Researcher: The target is a carboxypeptidase regulatory-like domain-containing protein from Blastopirellula, possibly just one domain of it: MLLCAAVIVGLGAGCAGRNSNYPELAEVTGAVTVNGKPVENVSIMFDPESGGHASHGLTDAAGKFRLKYTGSTHGAELGPHKVTFIYGDADGPADVLPRKYADQTSSMNAEVTQEGPNEFTFDLKGK

The starting binder is a nanobody, numbered sequentially along its chain: DVQLVESGGGVVQPGGSLRLSCVASGYKGIFPYVGWYRQAPGKEREKVAHINLFGNTKYADSAKGRFTISRDESKNTVYLQMNSLRPEDTAAYYCRAITWRGFKDYWGQGTLVTVSS

Folding the sequences together gives this model.
Amino acid sequence: MLLCAAVIVGLGAGCAGRNSNYPELAEVTGAVTVNGKPVENVSIMFDPESGGHASHGLTDAAGKFRLKYTGSTHGAELGPHKVTFIYGDADGPADVLPRKYADQTSSMNAEVTQEGPNEFTFDLKGK
Amino acid sequence: DVQLVESGGGVVQPGGSLRLSCVASGYKGIFPYVGWYRQAPGKEREKVAHINLFGNTKYADSAKGRFTISRDESKNTVYLQMNSLRPEDTAAYYCRAITWRGFKDYWGQGTLVTVSS
């Protein structure tokens, strides 16, 4: 149950314990820009290449996101992920993201590590 | 394969309440979109409400203030609580989910709601 190292001292963020029903997770944050400009309301999926459960984020007004795994649990599984993007609630306007990302003919990759930091910036270039 | 199964429909008097459930199976993760739609005889299917993967909700004008969409992720279930029901709410109610991979639409088989005295 207890997976935390004693590295969390005094200032300490710590893992209080882990729910044994989840694989090991790490916190993931980042930012999304479209042609260099921050974009709010972009949903991001980190889809683990292992075939596990995806994690999702939603960009705020500054284009920043934090991944949610399930329920109130944040983070993503460790390892390589395919990263894809949706604007809005999936049935909203479809032309905010460059077309190759909007239609998922292009994707990005990210490696989530236990050591971190897992902070990713994705710049979606194109029309 | 993704499957959506609705339940909770039935016959109720005006002013009554029903709670619809949509249980999803065959999908790893959280759907970016789950919505409730309805279709009365001879009418086009119309959206009632939806909930996104972060819990944000939107409602049709006809549903605002009377209906509440919610999600229980531990049961892979989305609910539609329908209060203050009116005869014009009589319809088949359908759950719709959009998967992330490939933007595929999935629809349940529907559950019938009849509001009559």
């Amino acid at each position: 149950m207890l997976l935390c190292a004693a590295v969390i001292v005094g200032l300490g963020a710590g893992c209080a314990g882990r729910n044994s029903n989840y694989p090991e997770l790490a916190e993931v944050t980042g930012a999304v820009t479209v042609n260099g400009k921050p974009v709010e309301n972009v949903s991001i999926m980190f889809d683990p290449e292992s075939g596990g459960h995806a994690s999702h984020g939603l960009t705020d007004a500054a284009g920043k996101f934090r991944l949610k795994y399930t329920g109130s649990t944040h983070g993503a599984e460790l390892g390589p992920h395919k990263v894809t993007f949706i604007y809005g609630d999936a049935d909203g306007p479809a032309d905010v993201l460059p077309r190759k990302y909007a239609d998922q003919t292009s994707s990005m990759n990210a490696e989530v590590t236990q050591e971190g930091p897992n902070e990713f910036t994705f710049d979606l270039k194109g029309k | 394969d993704v499957q959506l199964v609705e339940s909770g429909g039935g016959v109720v008097q005006p002013g009554g309440s029903l709670r619809l459930s949509c249980v999803a199976s065959g999908y790893k993760g959280i759907f970016p979109y789950v919505g409730w739609y309805r279709q009365a005889p001879g009418k086009e299917r119309e959206k009632v409400a939806h909930i996104n993967l972060f819990g944000n909700t939107k409602y049709a004008d006809s549903a605002k203030g009377r209906f509440t969409i919610s999600r229980d992720e531990s049961k892979n279930t989305v609910y539609l609580q329908m209060n203050s029901l009116r005869p014009e709410d009589t319809a088949a109610y359908y759950c719709r989910a959009i998967t992330w991979r490939g933007f595929k639409d999935y629809w349940g088989q529907g559950t019938l709601v009849t509001v009559s005295s």

Where does it sit?

Modeller: It covers target strands carrying Ser43, Met45, His56, Leu58 and Ile86, and a loop carrying Asp89, Ala90 and Asp91. Every structure here, like every gain, loss or tie, is computed rather than measured.

Researcher: What does the mutation F54Y do in CDR2?

Modeller: The candidate is predicted to bind worse. Phe54 lies against the target's His56, Gly57 and Leu58. The added hydroxyl may be hard to accommodate there, but the tyrosine variant cannot be placed reliably, so that is a guess.

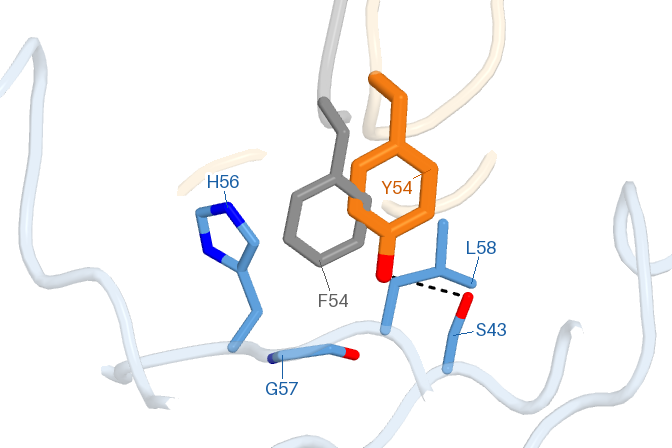
F54Y beside target Ser43, His56, Gly57 and Leu58, with the old side chain gray, the new one orange and target residues blue. Each close-up shows one of several predicted models, with close polar atoms joined by dashes; the text goes by what most predictions agree on, which may be fewer bonds.

Researcher: And I30R in CDR1 with R96L in CDR3?

Modeller: Predicted binding is far weaker. Ile30 has no stable contact, and Arg96 only grazes the target's Asp91. Removing a positive charge near that acid could hurt, but the new pose is uncertain and neither mutation is isolated.

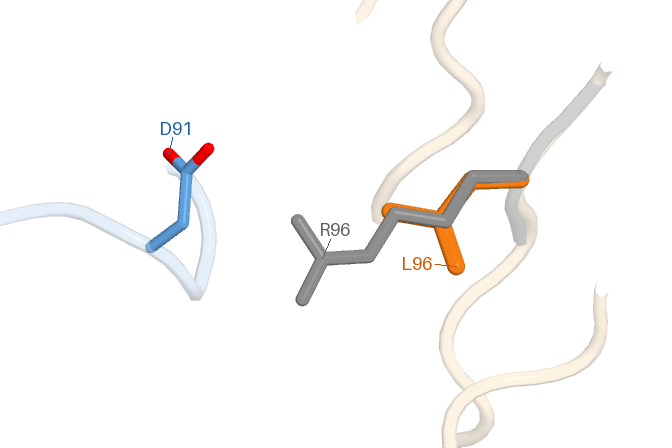
R96L near target Asp91, with the variant laid onto the earlier pose.

Researcher: What about Y33R in CDR1?

Modeller: The prediction is essentially unchanged, so Tyr33 stays. It touches the target's Asp89 and hydrogen-bonds to Asp91. Arginine makes a salt bridge to Asp91, but other binder contacts with Asp89 and Ala90 disappear, perhaps cancelling the benefit.

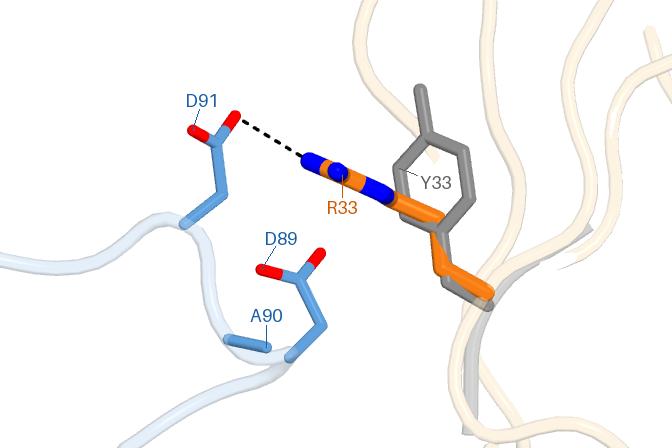
Y33R with target Asp89, Ala90 and Asp91.

Researcher: Suppose F54V comes with I98L in CDR3.

Modeller: The calculation favors this pair, and it becomes the best design so far. Of the phenylalanine's target partners, Val54 retains only Leu58, while Leu98 touches Ala90 as isoleucine did. The pose shifts: binder His50 releases Asp89, and framework Tyr37 gains a hydrogen bond to Asp91. The reseating may be what helps, though neither mutation can take sole credit.

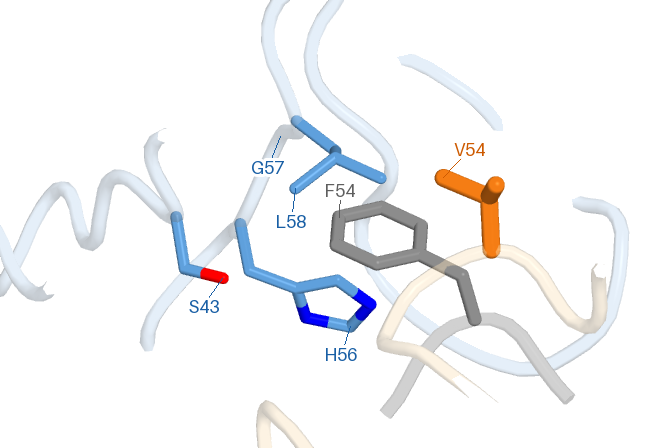
F54V with target Ser43, His56, Gly57 and Leu58.

Researcher: How do R96Q and W100Y fare in CDR3?

Modeller: They are predicted to bind worse than the best design so far. Arg96 now forms a salt bridge with the target's Asp91, which neutral glutamine loses. Trp100 spans target Ser43, Ile44, Met45, His56 and Ile86, whereas tyrosine keeps only Met45 and hydrogen-bonds to Asp47. The binder shifts, and Tyr33 and Tyr37 also lose their hydrogen bonds to Asp91. Either mutation could be responsible.

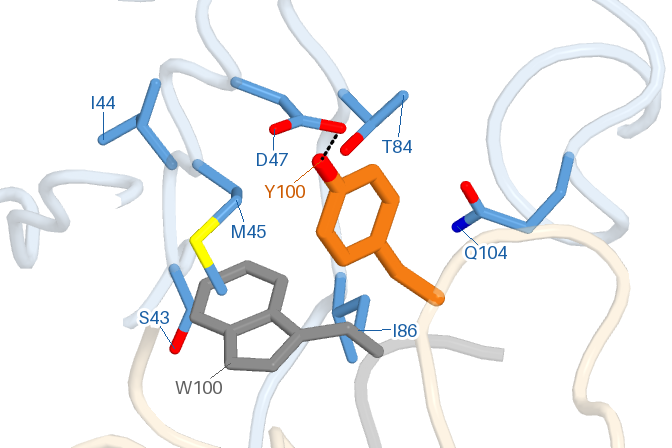
W100Y among target Ser43, Ile44, Met45, Asp47, Thr84, Ile86 and Gln104.

Researcher: What happens with I30E?

Modeller: Predicted binding is weaker. In the current pose Ile30 rests against the target's His56, and glutamate hardly reaches it. That ring seems better served by a nonpolar neighbor than by a charge that prefers water.

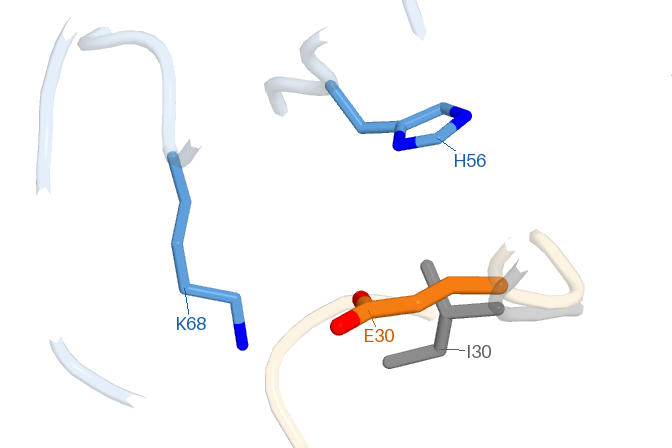
I30E near target His56 and Lys68.

Researcher: And K28S, also in CDR1?

Modeller: The calculation is indifferent, and Lys28 stays. Neither lysine nor serine makes a lasting contact with the target, which probably explains the tie.

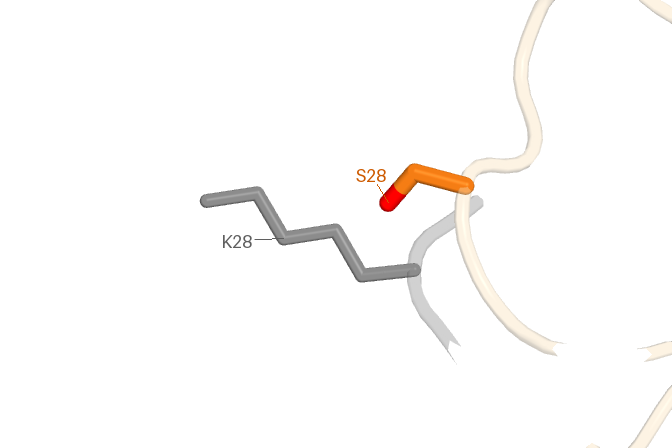
K28S, with no target residue close enough to draw.

Researcher: What about I30W with R96P?

Modeller: That candidate is strongly disfavored by the calculation and has no dependable placement. The mutations replace Ile30, against target His56, and Arg96, paired with Asp91. Tryptophan may be too bulky, and proline removes the charge and could distort the base of CDR3.

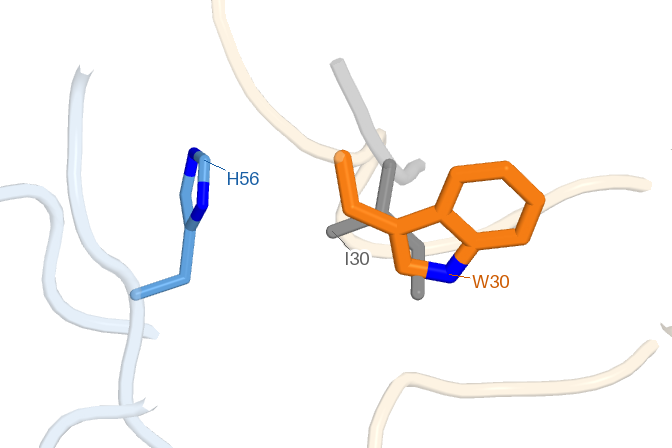
I30W beside target His56.

Researcher: What does W100F do alone?

Modeller: It is predicted to bind better and is carried forward. Phenylalanine keeps target Ser43, Ile44, Met45 and His56, although in this model it gives up Ile86 and a backbone hydrogen bond to Gln104. Binder Arg101 gains contact with Met45 and a salt bridge to the target's Asp47. A smaller, wholly nonpolar ring may settle more easily on these strands.

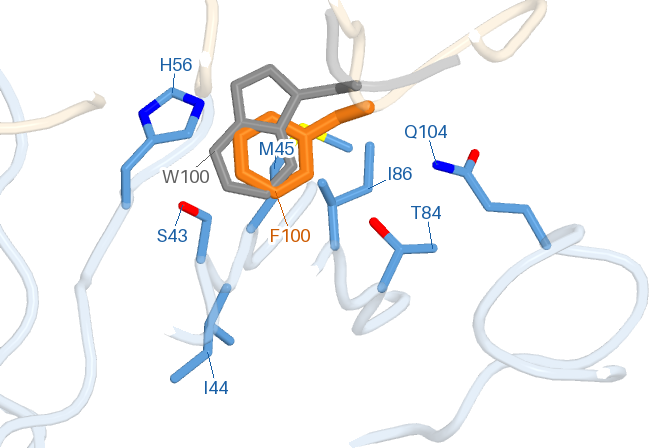
W100F among target Ser43, Ile44, Met45, His56, Thr84, Ile86 and Gln104.

Researcher: And L98F together with R101P?

Modeller: Predicted binding is much weaker. Leu98 touches the target's Ile86 and Ala90, but phenylalanine keeps only Ala90. Pro101 still meets Met45 but cannot pair with Asp47. A poorly fitting ring or a stiffened CDR3 could each account for the drop.

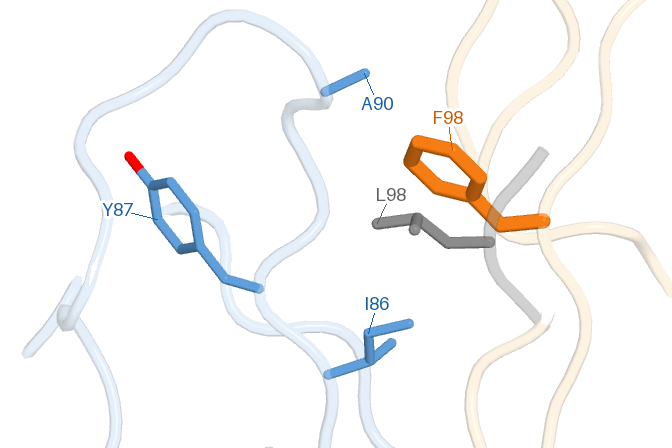
L98F with target Ile86, Tyr87 and Ala90.

Researcher: How about G29N and F31N in CDR1?

Modeller: The pair is favored by the calculation and becomes the best design so far. Asn29 reaches the target's Met45, where glycine made no stable contact. Position 31 stays off the target with either side chain. Binder Arg101 loses Met45 and Asp47, and binder Lys47 loses its salt bridge to Asp89, so contacts alone explain the gain poorly.

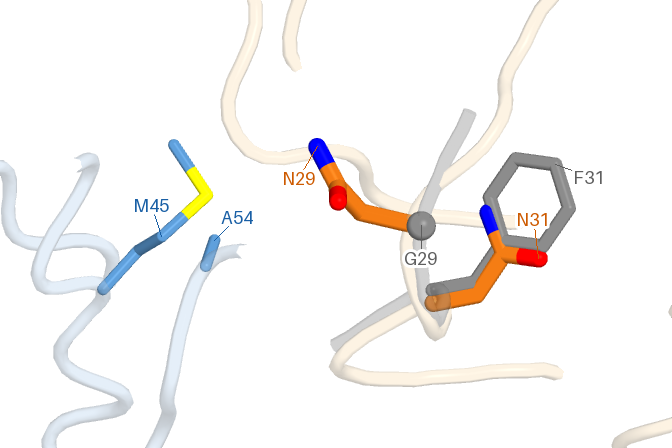
G29N and F31N near target Met45 and Ala54.

Researcher: What of L53V in CDR2 with D105T in CDR3?

Modeller: This candidate is predicted to bind worse. Leu53 stretches across target Ser43, His56, Gly57 and Leu58, while the shorter valine reaches only His56. The pose shifts, pulling binder Ile30 off His56 and Pro32 off Ile86. Position 105 has no lasting contact either way, so I suspect the valine, without being able to separate them.

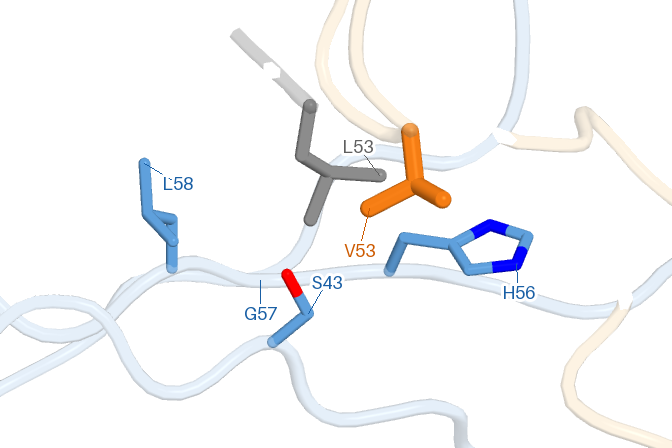
L53V with target Ser43, His56, Gly57 and Leu58.

Researcher: And Y33P with D105T?

Modeller: The calculation heavily disfavors them, and the complex is unresolved. Tyr33 lies along the target's Gly88, Asp89 and Ala90 and hydrogen-bonds to Asp91. Proline has neither that reach nor a hydroxyl, making it the likelier cause.

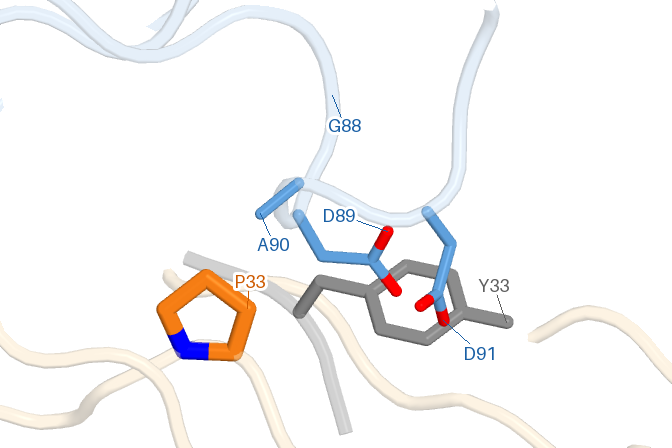
Y33P with target Gly88, Asp89, Ala90 and Asp91.

Researcher: What if I30G is paired with F103S in CDR3?

Modeller: Predicted binding falls sharply. Glycine leaves little contact with the target's His56, and binder Leu53 loses Leu58. Phe103 has no stable target contact at this stage, though it might support its own loop, so serine could contribute too.

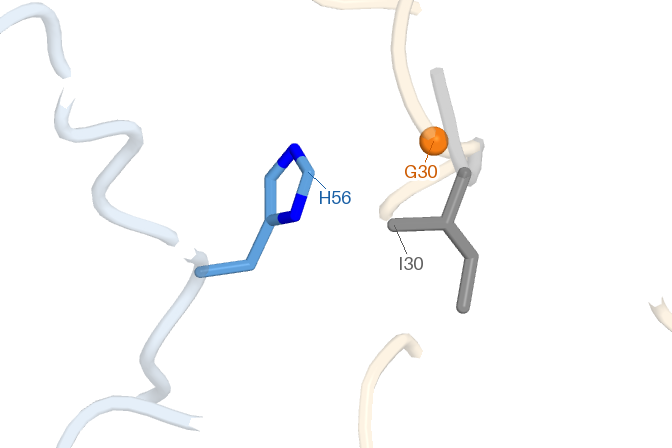
I30G beside target His56.

Researcher: And P32Y with Y33P?

Modeller: They are predicted to bind far worse, with no trustworthy pose. Pro32 sits against target Ser43 and Ile86, where tyrosine may not fit, and proline again removes the Tyr33 hydroxyl that bonds to Asp91. Moving the proline may also reshape CDR1.

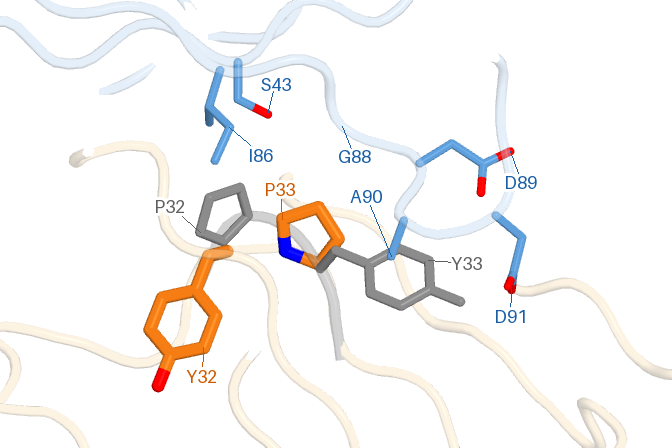
P32Y and Y33P near target Ser43, Ile86 and Gly88 to Asp91, with the variant laid onto the earlier pose.

Researcher: Which design is best overall?

Modeller: The one carrying G29N, F31N, F54V, I98L and W100F: DVQLVESGGGVVQPGGSLRLSCVASGYKNINPYVGWYRQAPGKEREKVAHINLVGNTKYADSAKGRFTISRDESKNTVYLQMNSLRPEDTAAYYCRALTFRGFKDYWGQGTLVTVSS

It is predicted to bind far better than the start, with moderate confidence in the interface.

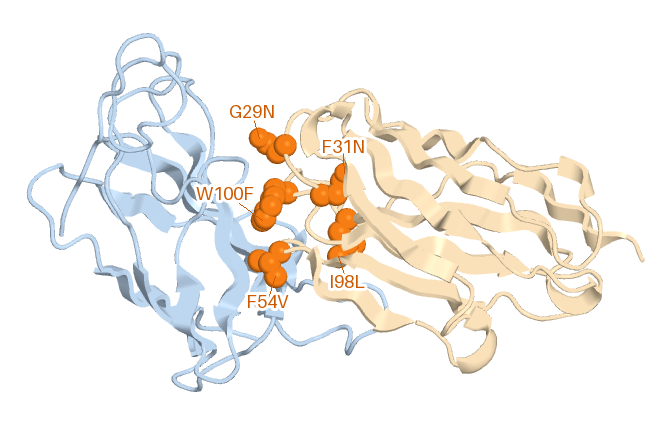
The final complex, with the target pale blue, the binder pale orange and side chains that differ from the start as orange spheres.

Researcher: So what does this target want?

Modeller: The predictions favor moderately sized nonpolar side chains over its strands: Ile30 on His56, Pro32 on Ser43 and Ile86, Leu53 and Val54 around Leu58, Leu98 between Ile86 and Ala90, and Phe100 over Ser43 to Met45 and Ile86. Asn29 also borders Met45. Around the target's Asp91 they favor hydrogen-bond donors and positive charges, supplied by binder Tyr33, Tyr37, Lys47 and Arg96.

They disfavor glutamate at binder position 30 and tyrosine at 54. Judging only from paired mutations, they also argue against glycine or bulkier residues at 30, shortening Leu53, enlarging Pro32 or Leu98, removing the charge at 96, and introducing proline at 33, 96 or 101.